An arginine projects from a helix at this site, with leucines and glutamates close by and a second helical stretch alongside. The site belongs to an HPt (histidine-containing phosphotransfer) domain-containing protein from Pseudodesulfovibrio indicus, and the binder is a nanobody. All structures and outcomes here are computed, and none has been confirmed by experiment.

Target: MTDQFNPSAPGEGASGFDADAAREDMGLSDEEFALLAGRAREEIAARLEAVRQGFRESDLPGVALNSHTIKSVAASLGAEGVRRVAERLELCAREGDADRCSRHLPSMEGEAGWLLKVLGRL

Starting nanobody: EVQLVESGGGLVQPGGSLRLSCTASGMSNLLYLMGWYRQAPGNQRELAATIDDTGGTVYADSVKGRFTISRDKNTVYLQMNSLKPEDTAVYYCHLVYISSSLNATTYWGQGTQVTVSS

Modelled complex:
């Protein structure tokens, strides 16, 4: 049972990310993709912290800006789970409803956290 | 729109040096990889060297110790020392970047001939 039903296997589509497909779509070698993945990890991590700070400071324009950046990096990698939650948070922040926006943060933390772990192993 | 402007290249004797440059204009980037692939007649295009927007680098084993990639703003340089006849190829600037417009985008330069011959 363990060989077919490991839903948490890295790069197997949890949250919609397939590292091999991303690398092939970009036409990159393994070493080049590892370099890009590291940069993407750094950018997403920095922006996620900026999102957290935006909430602490009631800076919804900042939340929108940083969520947009996370969305762009995730979209480029084909990380659909992160792209979707980042889009929701971006749009909600632009509408100015802080209570609704804060309810999206746990989903962002979960999806981005998983992606950061996957990118860190490359 | 992104444009790549390449320069450098030419004919040099074995043991000589050349420096290639590639300037990307029109980029509004979050992050990038930029560098050089090369293609000798009858061969597939292969990586020579790549640098990211923070200075991280990748080199093909065949050029390590002889080639140095570096960047200054939107321009990337490939310093090629101790050139060998095997380095003869067309060198293509290669850019992969992520912009705020949602999609990774890949660009190739027109190619610059490097010929190492006695």
């Amino acid at each position: 049972m363990t060989d077919q039903f490991n839903p948490s296997a890295p790069g197997e589509g949890a949250s919609g990310f397939d590292a091999d497909a991303a690398r092939e779509d970009m036409g990159l070698s393994d070493e080049e993709f590892a370099l890009l993945a590291g940069r993407a990890r750094e950018e997403i991590a920095a922006r996620l912290e900026a999102v957290r700070q935006g909430f602490r400071e009631s800076d919804l324009p900042g939340v929108a800006l940083n969520s947009h950046t996370i969305k762009s990096v995730a979209a480029s990698l084909g990380a659909e789970g992160v792209r979707r939650v980042a889009e929701r948070l971006e749009l909600c922040a632009r509408e100015g409803d802080a209570d609704r926006c804060s309810r999206h943060l746990p989903s962002m933390e979960g999806e981005a956290g998983w992606l950061l772990k996957v990118l860190g192993r490359l | 729109e992104v444009q790549l402007v390449e320069s450098g290249g030419g004919l040099v004797q074995p043991g000589g040096s050349l420096r290639l440059s590639c300037t990307a204009s029109g980029m509004s980037n979050l992050l990038y990889l930029m560098g050089w692939y090369r293609q000798a007649p009858g061969n597939q295009r292969e990586l020579a060297a790549t640098i990211d927007d923070t200075g991280g680098t990748v080199y093909a084993d065949s050029v390590k110790g002889r080639f140095t990639i570096s960047r200054d703003k939107n321009t990337v340089y490939l310093q090629m020392n101790s050139l060998k006849p095997e380095d003869t190829a067309v060198y293509y600037c290669h850019l992969v970047y992520i912009s705020s417009s949602l999609n990774a985008t890949t660009y190739w330069g027109q190619g610059t001939q490097v010929t190492v011959s006695s």

Numbering runs sequentially along each chain and follows no antibody scheme. Mutations are always in the nanobody, and each trial is compared with the parent sequence, the best design up to that point.

## Trial 1

Binding with L30R/L31E/L33I/V58Y is predicted to worsen sharply. In CDR1, L30 originally rests on target T69, and L31 on target L36 and R39. Their charged replacements find no stable partner, suggesting that these spots favor nonpolar side chains. The nanobody shifts, leaving I33 with only target L35 and breaking the hydrogen bond from its T50 to target E32.

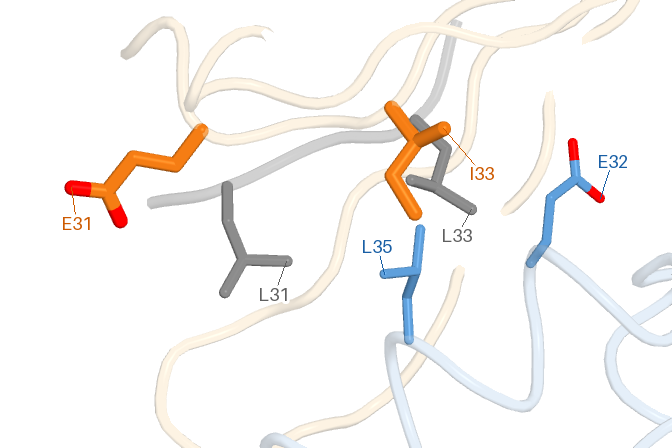
L33I and L31E near target E32 and L35, with old side chains in gray, new ones in orange and target residues in blue. The close-ups each come from a single predicted structure, whose polar contacts are dashed; the description keeps to bonds found in a majority of the models.

## Trial 2

Against the target, the T50R/A104T form is predicted to perform far worse than the parent sequence. In the parent, T50 in CDR2 hydrogen-bonds to target E32, and the backbone of A104 in CDR3 to target S76. The mutant cannot be placed reliably. Arginine complements glutamate in charge, but either larger side chain may lack room.

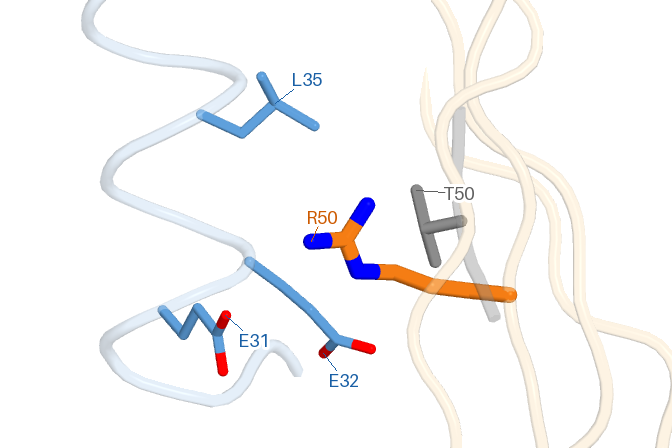
T50R near target E31, E32 and L35.

## Trial 3

On this prediction, L31D/T50K/V58I/I98S would make binding much weaker. No dependable complex emerges. The mutations put a charge at position 31 again and remove the nonpolar side chain that I98 in CDR3 lays against target V73 and S76. Lost hydrophobic packing is a plausible cause, though the two CDR2 mutations may contribute.

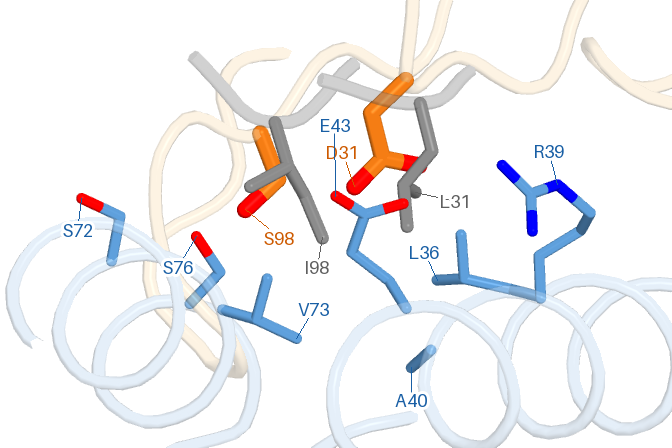
L31D and I98S with target L36, R39, V73 and S76.

## Trial 4

With D52Y/V58I/I98L/L102S, predicted binding deteriorates greatly relative to the parent sequence. The parent's D52 lies against target L35 and R39, its V58 against target E31 and L35, and its L102 against target K71 and S72. Tyrosine could crowd the first of these spots, but the mutant's placement is too uncertain to tell.

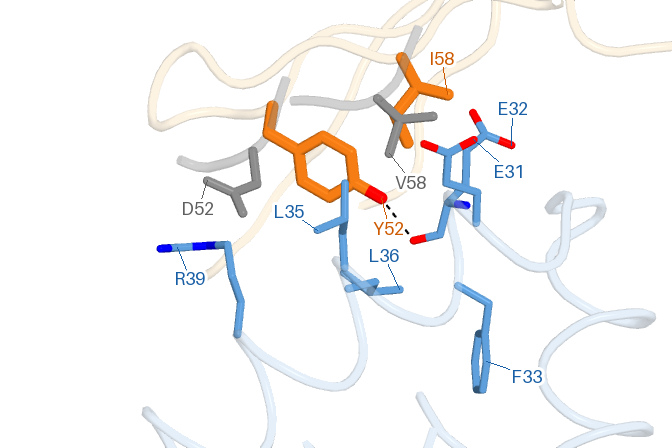
D52Y and V58I near target E31, L35 and R39.

## Trial 5

The L31I/V96L mutant looks like a predicted improvement. I31 trades target L36 for A40 and V73 while staying on R39. In CDR3, V96 only grazes target M26 and L28, whereas the longer L96 settles against both and also covers L36. The pair probably fills the hydrophobic surface more completely, and it becomes the parent sequence.

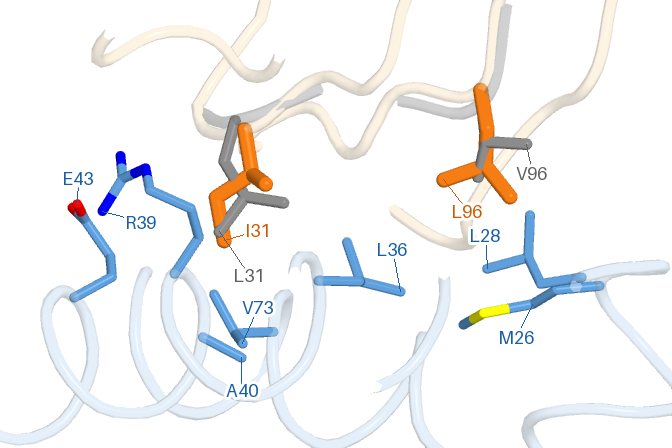
L31I and V96L among target M26, L28, L36, R39, A40 and V73.

## Trial 6

L30E/T50R/D53Q/H94Y is evaluated for its effect on binding, and the computed call is strongly unfavorable. The complex is poorly defined. Neutral glutamine cannot reproduce the salt bridge from D53 to target R39, and glutamate puts a charge where L30 meets target T69. Positions 50 and 94, both in light contact with target E32, also grow bulkier.

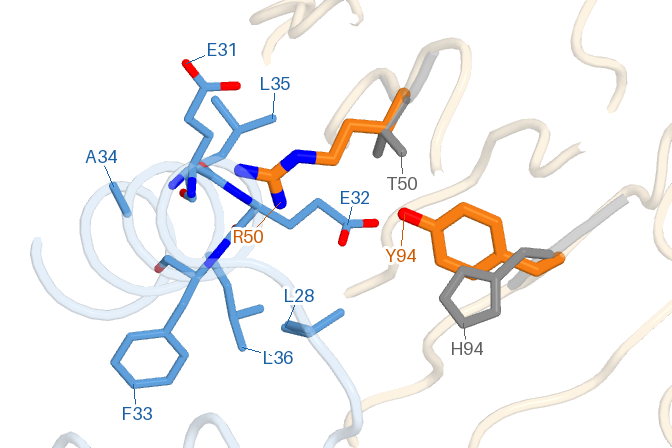
T50R and H94Y near target L28, E32 and L35.

## Trial 7

Binding with I31V/T50G/S100F/N103S is expected to fall steeply, and no reliable arrangement is found. Valine shortens the side chain lying on target R39, A40 and V73, while glycine may loosen CDR2. The parent's S100 bonds to target H68 and S72 through its backbone, which phenylalanine could in principle still do. The individual effects cannot be separated.

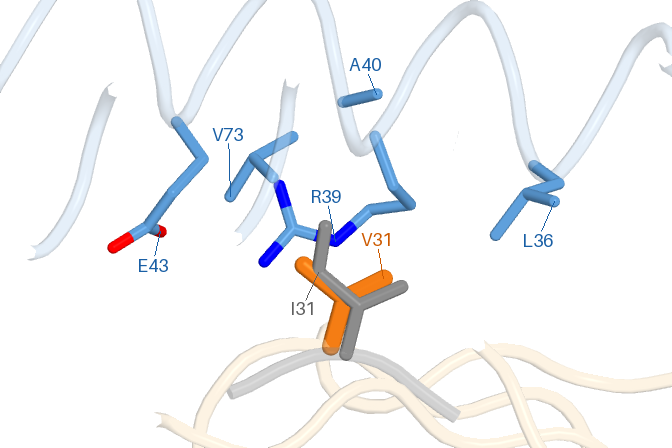
I31V near target R39, A40 and V73.

## Trial 8

The I31E/T50E/T54Y/L102H form fares far worse in the prediction than the parent sequence. It has no trustworthy position on the target. Judging from the parent, E31 would bring charge to target A40 and V73, and E50 would sit near the like-charged target E32. Either could be costly, as could a large ring replacing T54 beside target R39.

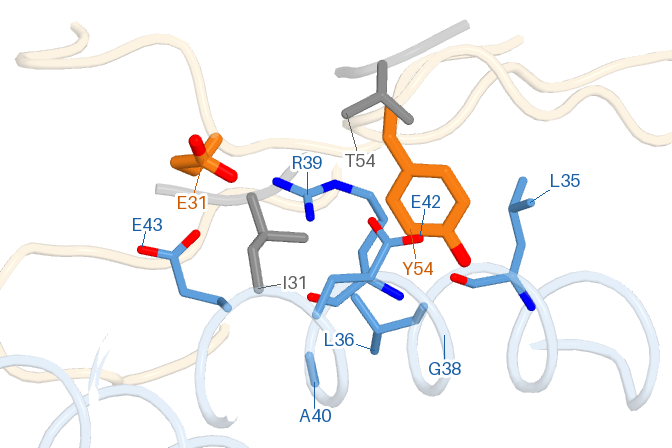
I31E and T54Y near target R39, A40 and E43.

## Trial 9

L33F/V58I/S101Q/N103I would, as modelled, weaken binding considerably. The parent's L33 nestles among target L28, E32, L35 and L36, where a rigid ring may not fit. S101 and N103 only brush the target. With no credible structure for the mutant, crowding remains a guess.

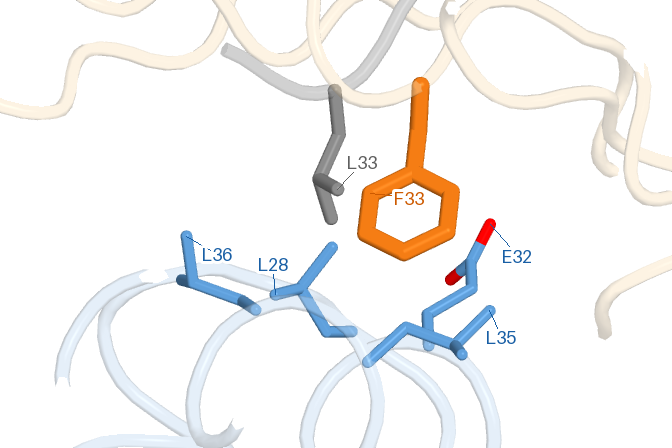
L33F among target L28, E32, L35 and L36.

## Trial 10

For L30I/I98F/S100W/L102G, computed binding improves on the parent sequence. Where I98 touches only target S76, F98 also reaches M26, L36, V73 and L77, a largely hydrophobic pocket well suited to an aromatic ring. I30 adds target E43 and V73 to T69. W100 keeps the backbone bonds to target H68 and S72 and gains packing on L65 and H68.

G102 gives up a side chain that was making little contact, and a backbone hydrogen bond to target S76 passes from the nanobody's A104 to N103. Broader packing probably explains the gain, and all four mutations are carried forward.

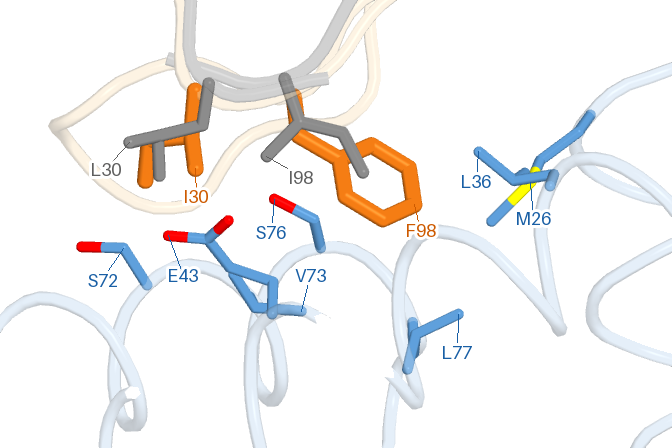
I98F and L30I with target M26, L36, E43, V73, S76 and L77.

## Trial 11

The D53S/N103S mutant looks like a long step backward in predicted binding. S53 loses the salt bridge to target R39, and position 103 loses its backbone bond to target S76. The nanobody moves so that S53 ends up near target A75 and S76, and I30 loses its packing. The salt bridge may fix the orientation, although N103S could share responsibility.

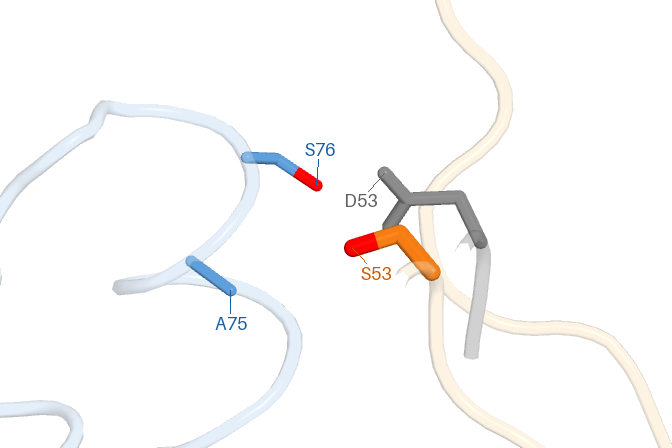
D53S with target A75 and S76.

## Trial 12

For L33A/F98A/N103T/A104D, the computed verdict on binding is strongly unfavorable, with no convincing complex. The alanines strip back two well-packed side chains, one at target L35 and L36 and the other in the pocket by target V73 and L77. Aspartate also brings charge to where A104 meets target M26. Both kinds of change would be expected to undermine hydrophobic packing.

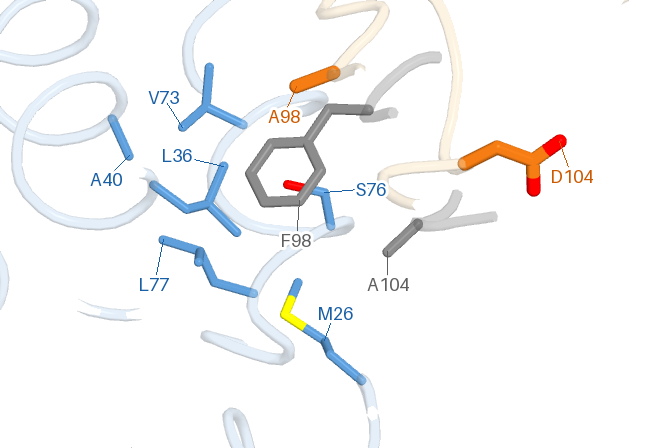
F98A and A104D near target M26, L36, V73, S76 and L77.

## Trial 13

Binding with T54R/S101D is predicted to hold about level. Like threonine, R54 lies against target R39. It brings a like charge close but also forms a salt bridge with target E43, and the two effects may cancel. Position 101 only skims target S72 before and after. The parent sequence stays as it is.

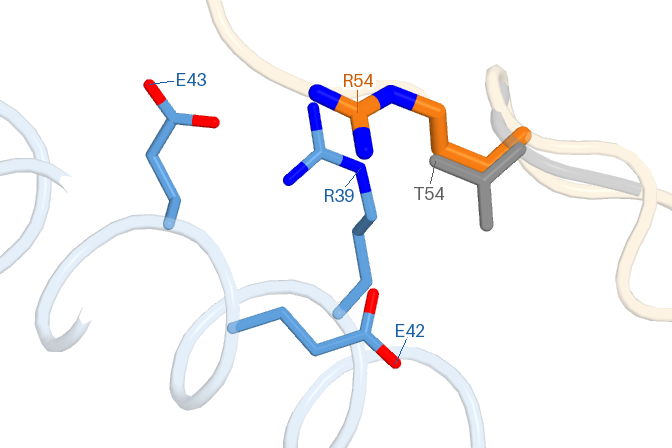
T54R near target R39, E42 and E43.

## Trial 14

Against the target, the N29S/T54R/Y97I/S99T form is predicted to outperform the parent sequence. R54 again lies along target R39, this time without the salt bridge to E43. Nanobody positions 29 and 97 make no lasting contact, and 99 stays only lightly on target S72 and S76. The contacts do not explain the gain. All four mutations join the parent sequence.

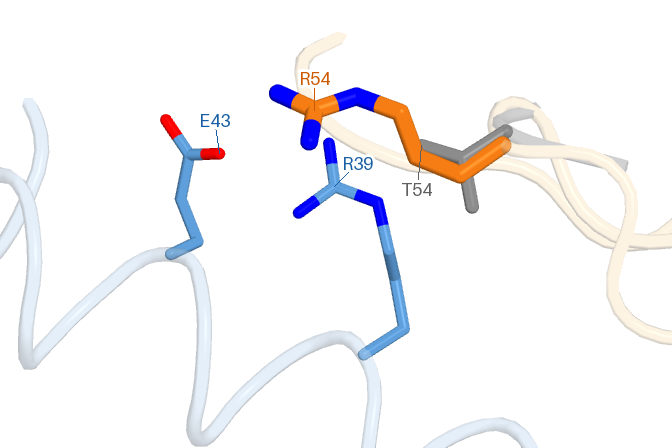
T54R beside target R39 and E43.

## Trial 15

On this prediction, L33K/F98W would make binding far weaker. K33 only grazes the patch around target E32 and L35 where leucine sat firmly. W98 still occupies the pocket but exchanges target V73 for A40. The nanobody shifts and I30 loses its contacts. A charge among leucines, an oversized ring, or both could be responsible.

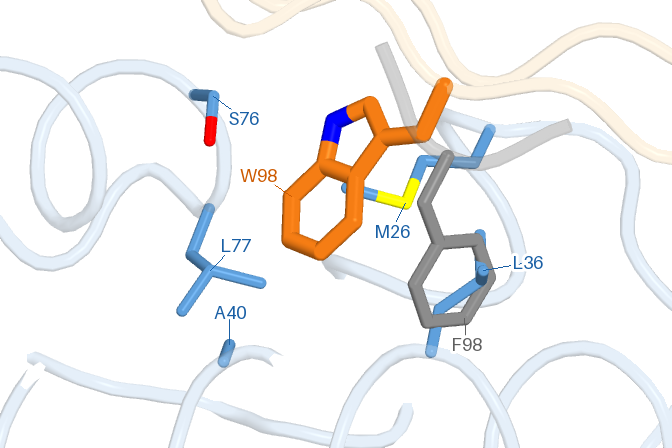
F98W among target M26, L36, A40, S76 and L77.

## Trial 16

With L33I/R54K/G56F/L96G, modelled binding deteriorates relative to the parent sequence. I33 preserves the leucine's contacts and adds target L28, K54 behaves much like arginine, and F56 scarcely reaches target L35. The clearest loss is at G96, which has no side chain to cover target M26. New hydrogen bonds from the nanobody's Y37 and H94 to target S29 and E32, respectively, apparently do not compensate.

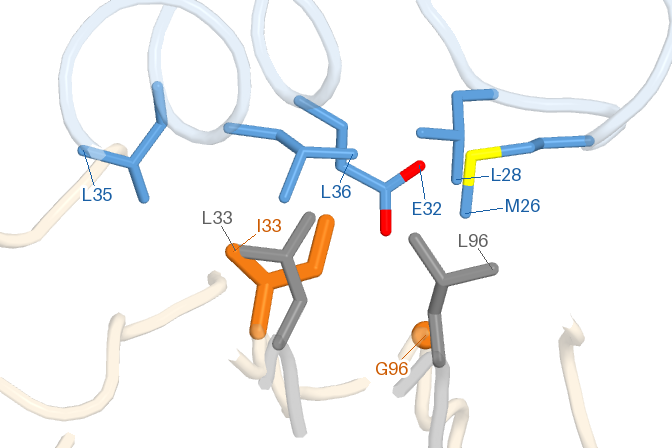
L33I and L96G near target M26, L28, E32, L35 and L36.

## What the target favors

The best design comes from trial 14 and includes the mutations of trials 5 and 10. Its interface is confidently modelled, and its predicted binding is far better than that of the starting nanobody.

Final nanobody: EVQLVESGGGLVQPGGSLRLSCTASGMSSIIYLMGWYRQAPGNQRELAATIDDRGGTVYADSVKGRFTISRDKNTVYLQMNSLKPEDTAVYYCHLLIFTWSGNATTYWGQGTQVTVSS

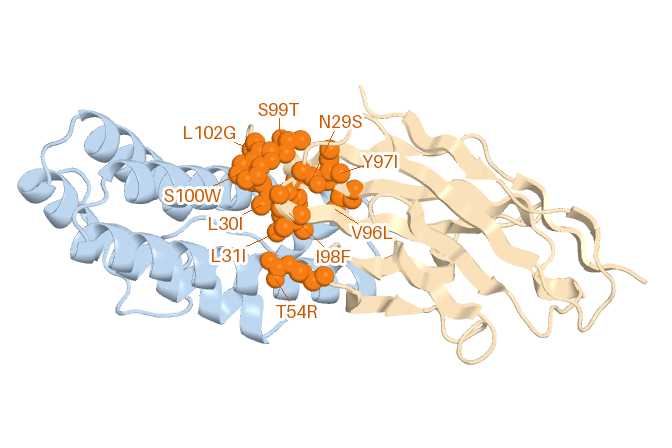
The final complex, with the target in pale blue, the nanobody in pale orange and side chains that differ from the start as orange spheres.

The predictions favor a broad hydrophobic contact, though mutations always came in groups and single-position preferences are inferences. In CDR1, branched nonpolar side chains suit the site, with I30 and I31 around target V73 and L33 on target L35 and L36. In CDR3, the favored residues are phenylalanine at 98 for the pocket formed by target M26, L36, V73, S76 and L77, and leucine at 96 to cover target M26.

Polar contacts complete the interface. Nanobody D53 pairs with target R39, and framework Y37 hydrogen-bonds to target E32. The CDR3 backbone bonds to target H68 and S72 at W100, and to target S76 at G102 and N103.

The predictions argue against charges at nanobody positions 30, 31 and 33, against trimming 33, 96 or 98, and against removing the acid at 53. Every variant that replaces T50 also fares badly, while the interface appears to tolerate arginine at 54 and aspartate at 101.